Researcher: The target is tRNA (guanine(10)-N(2))-dimethyltransferase from Candidatus Altarchaeota.

Target sequence: MKLLFNLSGEHPELPKAEISAVLEGEGIAYRIHSENEKNRILILDVGTEDPLFIKRLAMTKRVGEFIGISKNLRVLAHKLYERISEGTFAVESDSQTIREKLGEEIWRLGFHVDLLNPDTRILCFRDDQSNYRIAIEAPLERDFAERKPQNRPYFHPTSIDPKIARVLVNLARVRKNDRLLDPFCGTGGILIEAGLMGMKLIGYDIDKRMVDGCIENLRYYGLNGEIREGDAMKLMPEEKVDAIVTDPPYGRSSFMTERNIEKFYNEFLLSASKALDPGKYLIMILPDSSDLKTDKFEVKENYSLYVHKSLTRKILVLRRK

Starting minibinder sequence: VRAEEYDPRDLERFYEAKDAVLFAIARDPNGEEVRRAARRLAEVDREADERADRRARERRRRE

Folding the sequences together gives this model.
Amino acid sequence: MKLLFNLSGEHPELPKAEISAVLEGEGIAYRIHSENEKNRILILDVGTEDPLFIKRLAMTKRVGEFIGISKNLRVLAHKLYERISEGTFAVESDSQTIREKLGEEIWRLGFHVDLLNPDTRILCFRDDQSNYRIAIEAPLERDFAERKPQNRPYFHPTSIDPKIARVLVNLARVRKNDRLLDPFCGTGGILIEAGLMGMKLIGYDIDKRMVDGCIENLRYYGLNGEIREGDAMKLMPEEKVDAIVTDPPYGRSSFMTERNIEKFYNEFLLSASKALDPGKYLIMILPDSSDLKTDKFEVKENYSLYVHKSLTRKILVLRRK
Amino acid sequence: VRAEEYDPRDLERFYEAKDAVLFAIARDPNGEEVRRAARRLAEVDREADERADRRARERRRRE
Repeated sequence: MKLLFNLSGEHPELPKAEISAVLEGEGIAYRIHSENEKNRILILDVGTEDPLFIKRLAMTKRVGEFIGISKNLRVLAHKLYERISEGTFAVESDSQTIREKLGEEIWRLGFHVDLLNPDTRILCFRDDQSNYRIAIEAPLERDFAERKPQNRPYFHPTSIDPKIARVLVNLARVRKNDRLLDPFCGTGGILIEAGLMGMKLIGYDIDKRMVDGCIENLRYYGLNGEIREGDAMKLMPEEKVDAIVTDPPYGRSSFMTERNIEKFYNEFLLSASKALDPGKYLIMILPDSSDLKTDKFEVKENYSLYVHKSLTRKILVLRRK
Repeated sequence: VRAEEYDPRDLERFYEAKDAVLFAIARDPNGEEVRRAARRLAEVDREADERADRRARERRRRE
């Protein structure tokens, strides 16, 4: 089937990278049908009829089944009529003129407007050449505002943003029932998102209060996992994990406060390599100031994450050799 | 501990201290400034947590 994705403007690369990584992890074949970076539109031909993978996405604003492209809104309204029979509709567009004109054409075919609770929501995007692209929206229910760290029963200011946490998990090419480890789990931000997507959760933190808070937060979302007091530098798993996804702390590690940052990451990378079979992924956020060098991992992807002012961090996608 | 049990000034100091670590790393990732900034962040974090824990205990006593 063909899917139209309206990508978030939050990052130039991560929205597309997230989609690709989810499709890879789910084992779904795909190819790019068309791309318009200015309008933030991606249209993929996907090798499944199952759109459920789209519910994992954090950096896609809207998604829908691609219906067609034309310079003529009446032609597009008739294509919609061939797909839907009756009911209420709303048109989503950045242009009020498009909403009114396309809405009138659809209304003339026998549909009624309901801007609040339509039976069908229609996405319409215009490019610089006055080509219109339309899709039937597949609604996404992503409660990121409700999952903000301050709404949890246990809060700590080190908590990661849920949208970023979900992108990190998705970059790991994991799927339902995969074992996901966060060895600096804190109050559980990454594990919550992984658990809501159906992964089996393993977490360590050296601070027992974080461990207890993580367990409490997971339970609040109806999740559970193997959450323990532990040292990320001394991973000796009897059972390997399918991925590691983590945002290591800057001030809660005696290693960081007493040694240099290069030694901190080198020790961690060596430790993490013991928990992953070849071909498995390690995803981490770190400061955007140094290249890591390791003989245990290949750096597959690198994304700059703007924080504010002149501060940036980076997301590394590492694959175990 | 709930989010409202943190003093907003402690949260502000925490985020400023975290930024200081990131700036120090950008200047010299292996320098002494990084270690000093990280120790400062750890101290600010600990102080914020202690005050929040005290407020949480006071709330629970009133319940």

Modeller: Every structure and effect described here is a computed prediction, not a measurement.

Researcher: The first step edits the binder with A42Q/D49W. A42 only grazes target G251, while D49 hydrogen-bonds to target H156 and forms salt bridges with R209 and R252. Is this version predicted to bind better than the start?

Modeller: Yes, better, and it becomes the working design. W49 gives up the salt bridges to lie against target R209 and hydrogen-bond to Y154, while Q42 makes only glancing contacts. Binder F14 gains target H156, and binder D53 loses its salt bridge. A broad indole may suit the arginine's side chain, but neither edit can be credited alone.

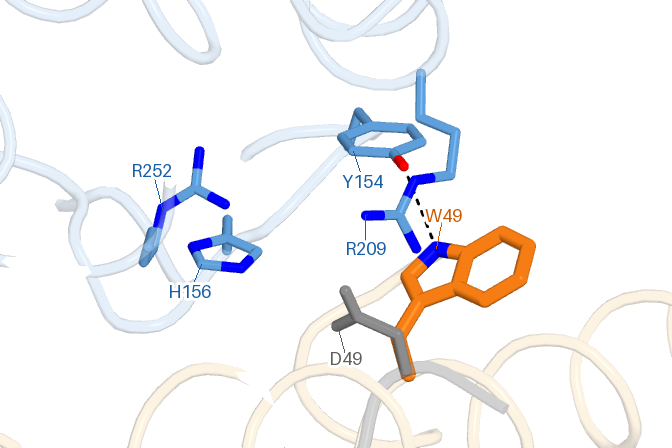
D49W is shown with the old side chain gray, the new one orange, and target Y154, H156, R209 and R252 blue. Here and below, any dashes link polar atoms that lie close in one sampled model; some don't hold up in repeat predictions, and the text doesn't count them.

Researcher: In F14L/N30D, binder F14 starts against target H156, P157 and T158, and binder N30 touches target N260 and hydrogen-bonds to the E262 backbone. What is the predicted effect on binding?

Modeller: Negative, so both edits are dropped. L14 reaches only target P157, D30 sits near the similarly charged target E262, and binder D45 loses its salt bridge to target R252. Reduced packing and repulsion could both contribute.

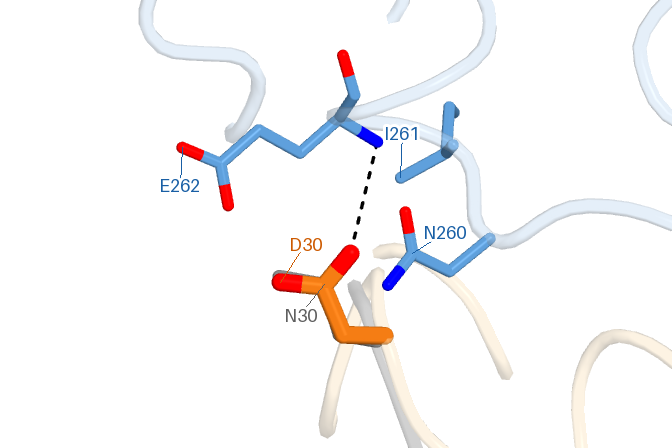
N30D is shown with target N260, I261 and E262.

Researcher: D19G/L22A trims the binder's first helix. D19 hydrogen-bonds to target H308 and touches L311, and binder L22 rests on target Y250, P287 and L311. Is predicted binding worse?

Modeller: No, about equivalent, and the working design stays. G19 has no stable contact, while A22 still meets target Y250 and L311. The lost contacts seem dispensable here, or are perhaps offset because binder K18 no longer sits near the positive target R313.

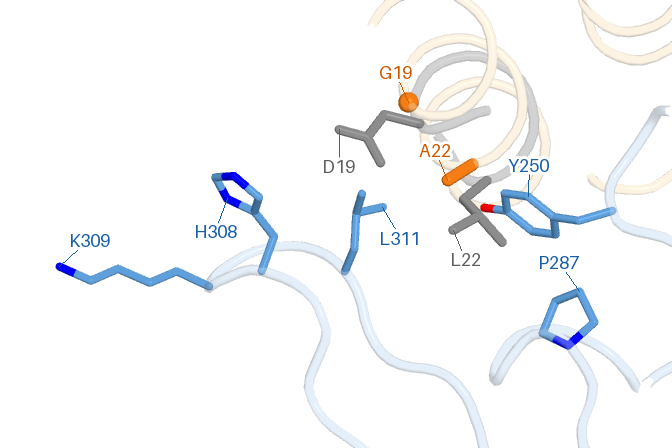
L22A and D19G are shown with target Y250, P287, H308, K309 and L311.

Researcher: R2K/F14P replaces R2, which brushes target P153 and F155, and the ring lying on target H156, P157 and T158. Where is it predicted to stand against the working design?

Modeller: Far behind, so it is discarded. K2 remains peripheral, P14 touches only target P157, and binder L11 shifts from target P157 to F155. Proline probably costs both ring packing and helix stability, although its effect isn't isolated.

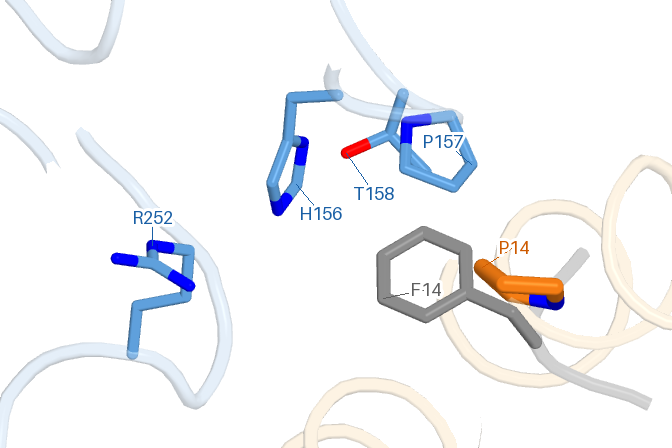
F14P is shown with target H156, P157, T158 and R252.

Researcher: V1L/A3Y changes the binder's opening loop. V1 touches target Y154 and shares a backbone hydrogen bond with target F155, and A3 meets target Q150 and F155. Is this a better binder in the predictions?

Modeller: No, they're on par, and neither edit is kept. L1 and Y3 retain the same partners. A bond between backbones needs no particular side chain, which may explain the tolerance at position 1.

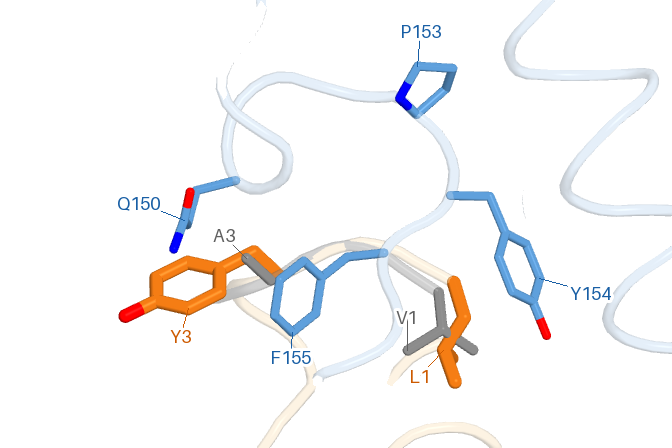
V1L and A3Y are shown with target Q150, P153, Y154 and F155.

Researcher: A3Y/F23E changes that alanine beside target Q150 and F155 again, along with binder F23, which leans on target L311. What does it do to modelled binding?

Modeller: The effect is positive, and both edits join the working design. Y3 and E23 keep their predecessors' partners, and binder L22 gains contact with target R313. Glutamate might suit the neighbourhood of that arginine, though no salt bridge appears. The previous tie hints that F23E matters, but V1L clouds the comparison.

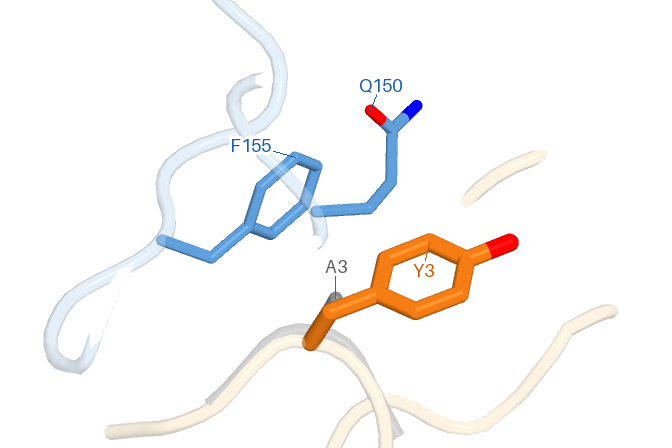
A3Y is shown with target Q150 and F155.

Researcher: F14M/L41R replaces the ring on target H156, P157 and T158, and the second-helix leucine against target G251 and R252. Is it expected to bind worse?

Modeller: Yes, worse, so it is set aside. M14 retains only target P157. R41 hydrogen-bonds to target T158 and the Y250 backbone, but brings positive charge beside target R252. Repulsion and lost packing plausibly outweigh the new bonds.

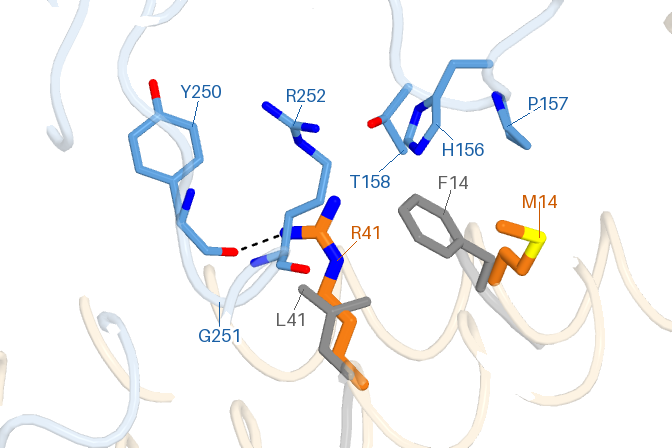
L41R and F14M are shown with target H156, P157, T158, Y250, G251 and R252.

Researcher: F14I/V21I changes the same ring, plus binder V21, which sits against target Y250 and G251. Where does its predicted binding stand?

Modeller: Behind the working design, which stays. I14 touches only target P157, and I21 only target Y250. Leucine, proline, methionine and isoleucine at binder position 14 all miss target H156 and T158. That suggests the ring's breadth matters, though each replacement comes with another edit.

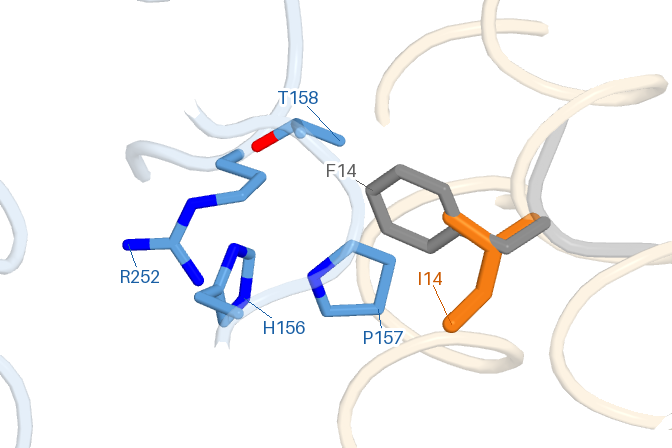
F14I is shown with target H156, P157, T158 and R252.

Researcher: In I25L/L41F, I25 starts against target Y250, I261 and P287, with a backbone hydrogen bond to S289, and L41 against target G251 and R252. Is the variant predicted to be better?

Modeller: No, about the same, so it isn't carried forward. L25 and F41 preserve those contacts, although binder L22 loses target R313 and binder N30 its hydrogen bond to target E262. Both edited sites appear to accept another bulky hydrophobic residue.

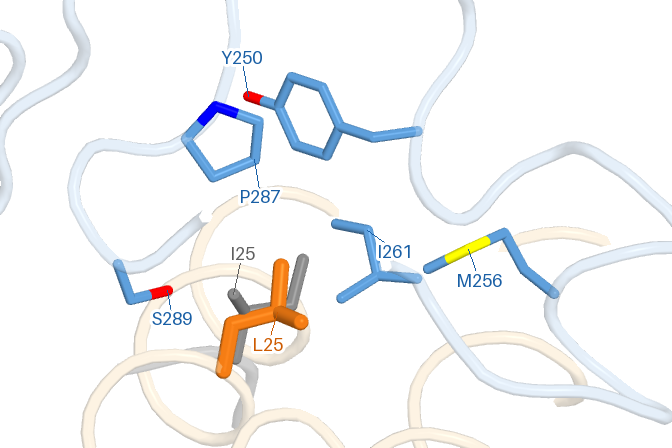
I25L is shown with target Y250, M256, I261, P287 and S289.

Researcher: V21H/N30H replaces the valine on target Y250 and G251, and the asparagine that touches target N260 and hydrogen-bonds to E262. What is the computed effect?

Modeller: Negative, and the working design is unchanged. H30 keeps a bond to target E262 but leaves N260, and H21 meets only target Y250. Binder L22 also loses target Y250 and R313, so a larger, more polar residue at position 21 may disturb the neighbouring packing.

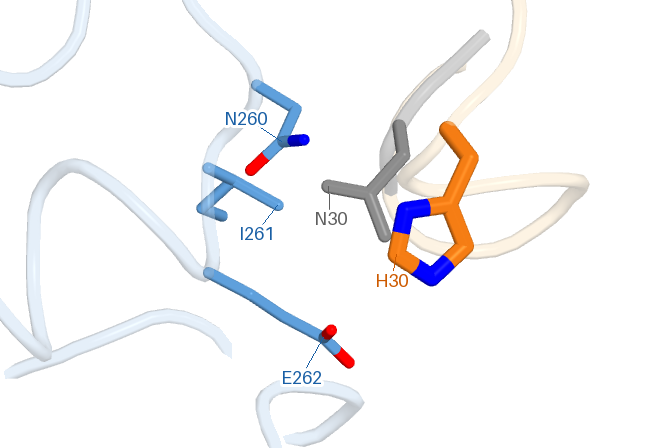
N30H is shown with target N260, I261 and E262.

Researcher: Before L22P/D45E, binder L22 contacts target Y250, P287, L311 and R313. Binder D45 hydrogen-bonds to target H156 and forms salt bridges with R209 and R252. Does the variant bind worse in the predictions?

Modeller: Yes, far worse, and it is dropped. P22 keeps only target Y250 and L311, while E45 holds target H156 and R209 but loses R252. Alanine at binder position 22 keeps the same partners as proline in an earlier tie, so helix distortion or the longer acid is a likelier cause than lost bulk.

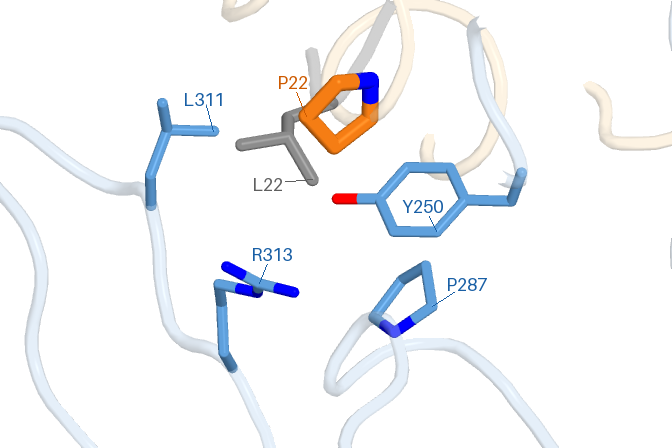
L22P is shown with target Y250, P287, L311 and R313.

Researcher: Y3T/L41H changes the tyrosine on target Q150 and F155 and the leucine on target G251 and R252. Where do the predictions place it?

Modeller: Behind the working design, so neither edit stays. T3 keeps its partners and adds a hydrogen bond to the target Q150 backbone, but H41 merely skims target G251. Lost hydrophobic packing at position 41 is a plausible cause, consistent with the tolerance for phenylalanine.

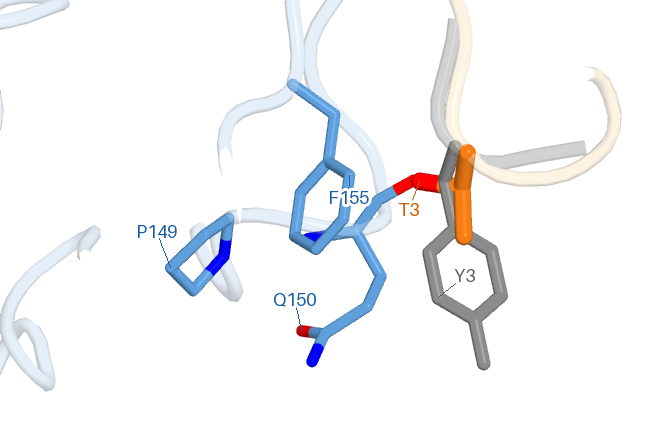
Y3T is shown with target P149, Q150 and F155.

Researcher: In R2E/Q42E, R2 starts in faint contact with target P153 and F155. Q42 by now hydrogen-bonds to the target R252 backbone and rests against R252 and T257. Is this version expected to bind better?

Modeller: No, it's a poorer predicted binder and is not kept. E2 stays marginal, while E42 switches its bonding to target S253. Binder R35 and R39 stop packing against target T257. The rearrangement along this target loop may be unfavourable, but the charge reversal at position 2 could also matter.

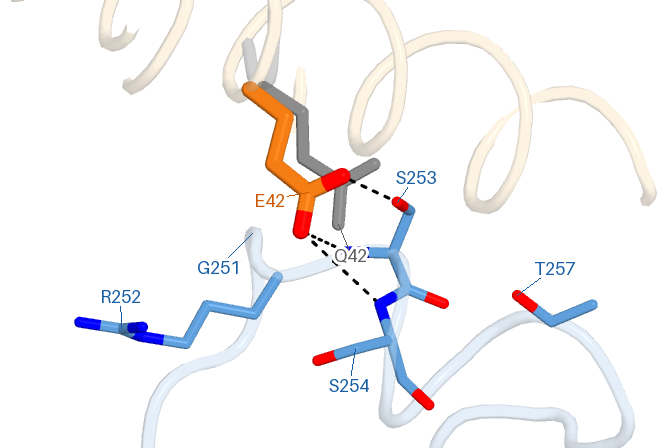
Q42E is shown with target G251, R252, S253, S254 and T257.

Researcher: Y3M/Y6D replaces Y3, against target Q150 and F155, and Y6, against target F155 and P157. What is the effect on predicted binding?

Modeller: Strongly negative, so the working design stays. The variant cannot be placed reliably on the target, so there are no new contacts to explain the result. One possibility is that aspartate is a poor match for the nonpolar surface of target F155 and P157, especially with both rings gone.

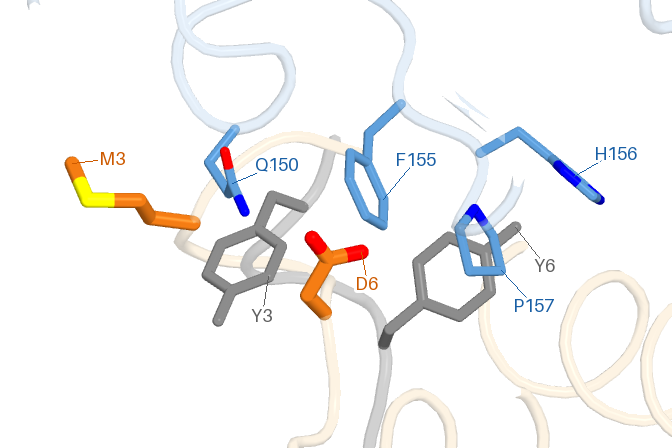
Y3M and Y6D are laid onto the earlier design's pose, with target Q150, F155, H156 and P157.

Researcher: Which design is best overall?

Modeller: The one carrying A42Q/D49W and A3Y/F23E. It is predicted to bind far better than the start, with a confidently modelled interface.

Final sequence: VRYEEYDPRDLERFYEAKDAVLEAIARDPNGEEVRRAARRLQEVDREAWERADRRARERRRRE

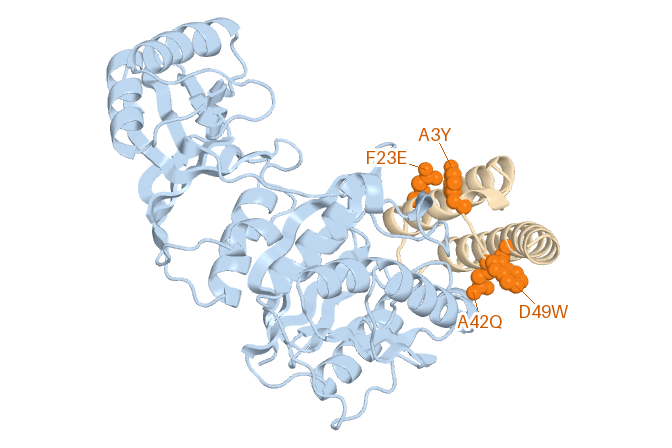
The whole final complex is shown with the target pale blue, the binder pale orange and the side chains that differ from the start as orange spheres.

Researcher: What does this target want from a binder?

Modeller: The edits come in pairs, so single-site preferences are inferences. Along the target loop from F155 to T158, the predictions favor aromatic rings at binder positions 6 and 14, with position 1 pairing through its backbone. Around target Y250 and G251, they favor hydrophobic residues at binder positions 21, 22, 25 and 41, with some latitude in shape at the last three.

For polar contacts, they favor binder D45, a short acid that reaches target H156, R209 and R252, and the neutral amides N30 and Q42 beside target E262 and R252, respectively. The best design also sets W49 against target R209, Y3 against target F155 and E23 against target L311.

The predictions argue against proline in the first helix, removing the rings at positions 6 and 14, and burying polar or charged groups at 21 or 41. They also disfavor like charges beside target R252 or E262, and trading established packing for an extra hydrogen bond.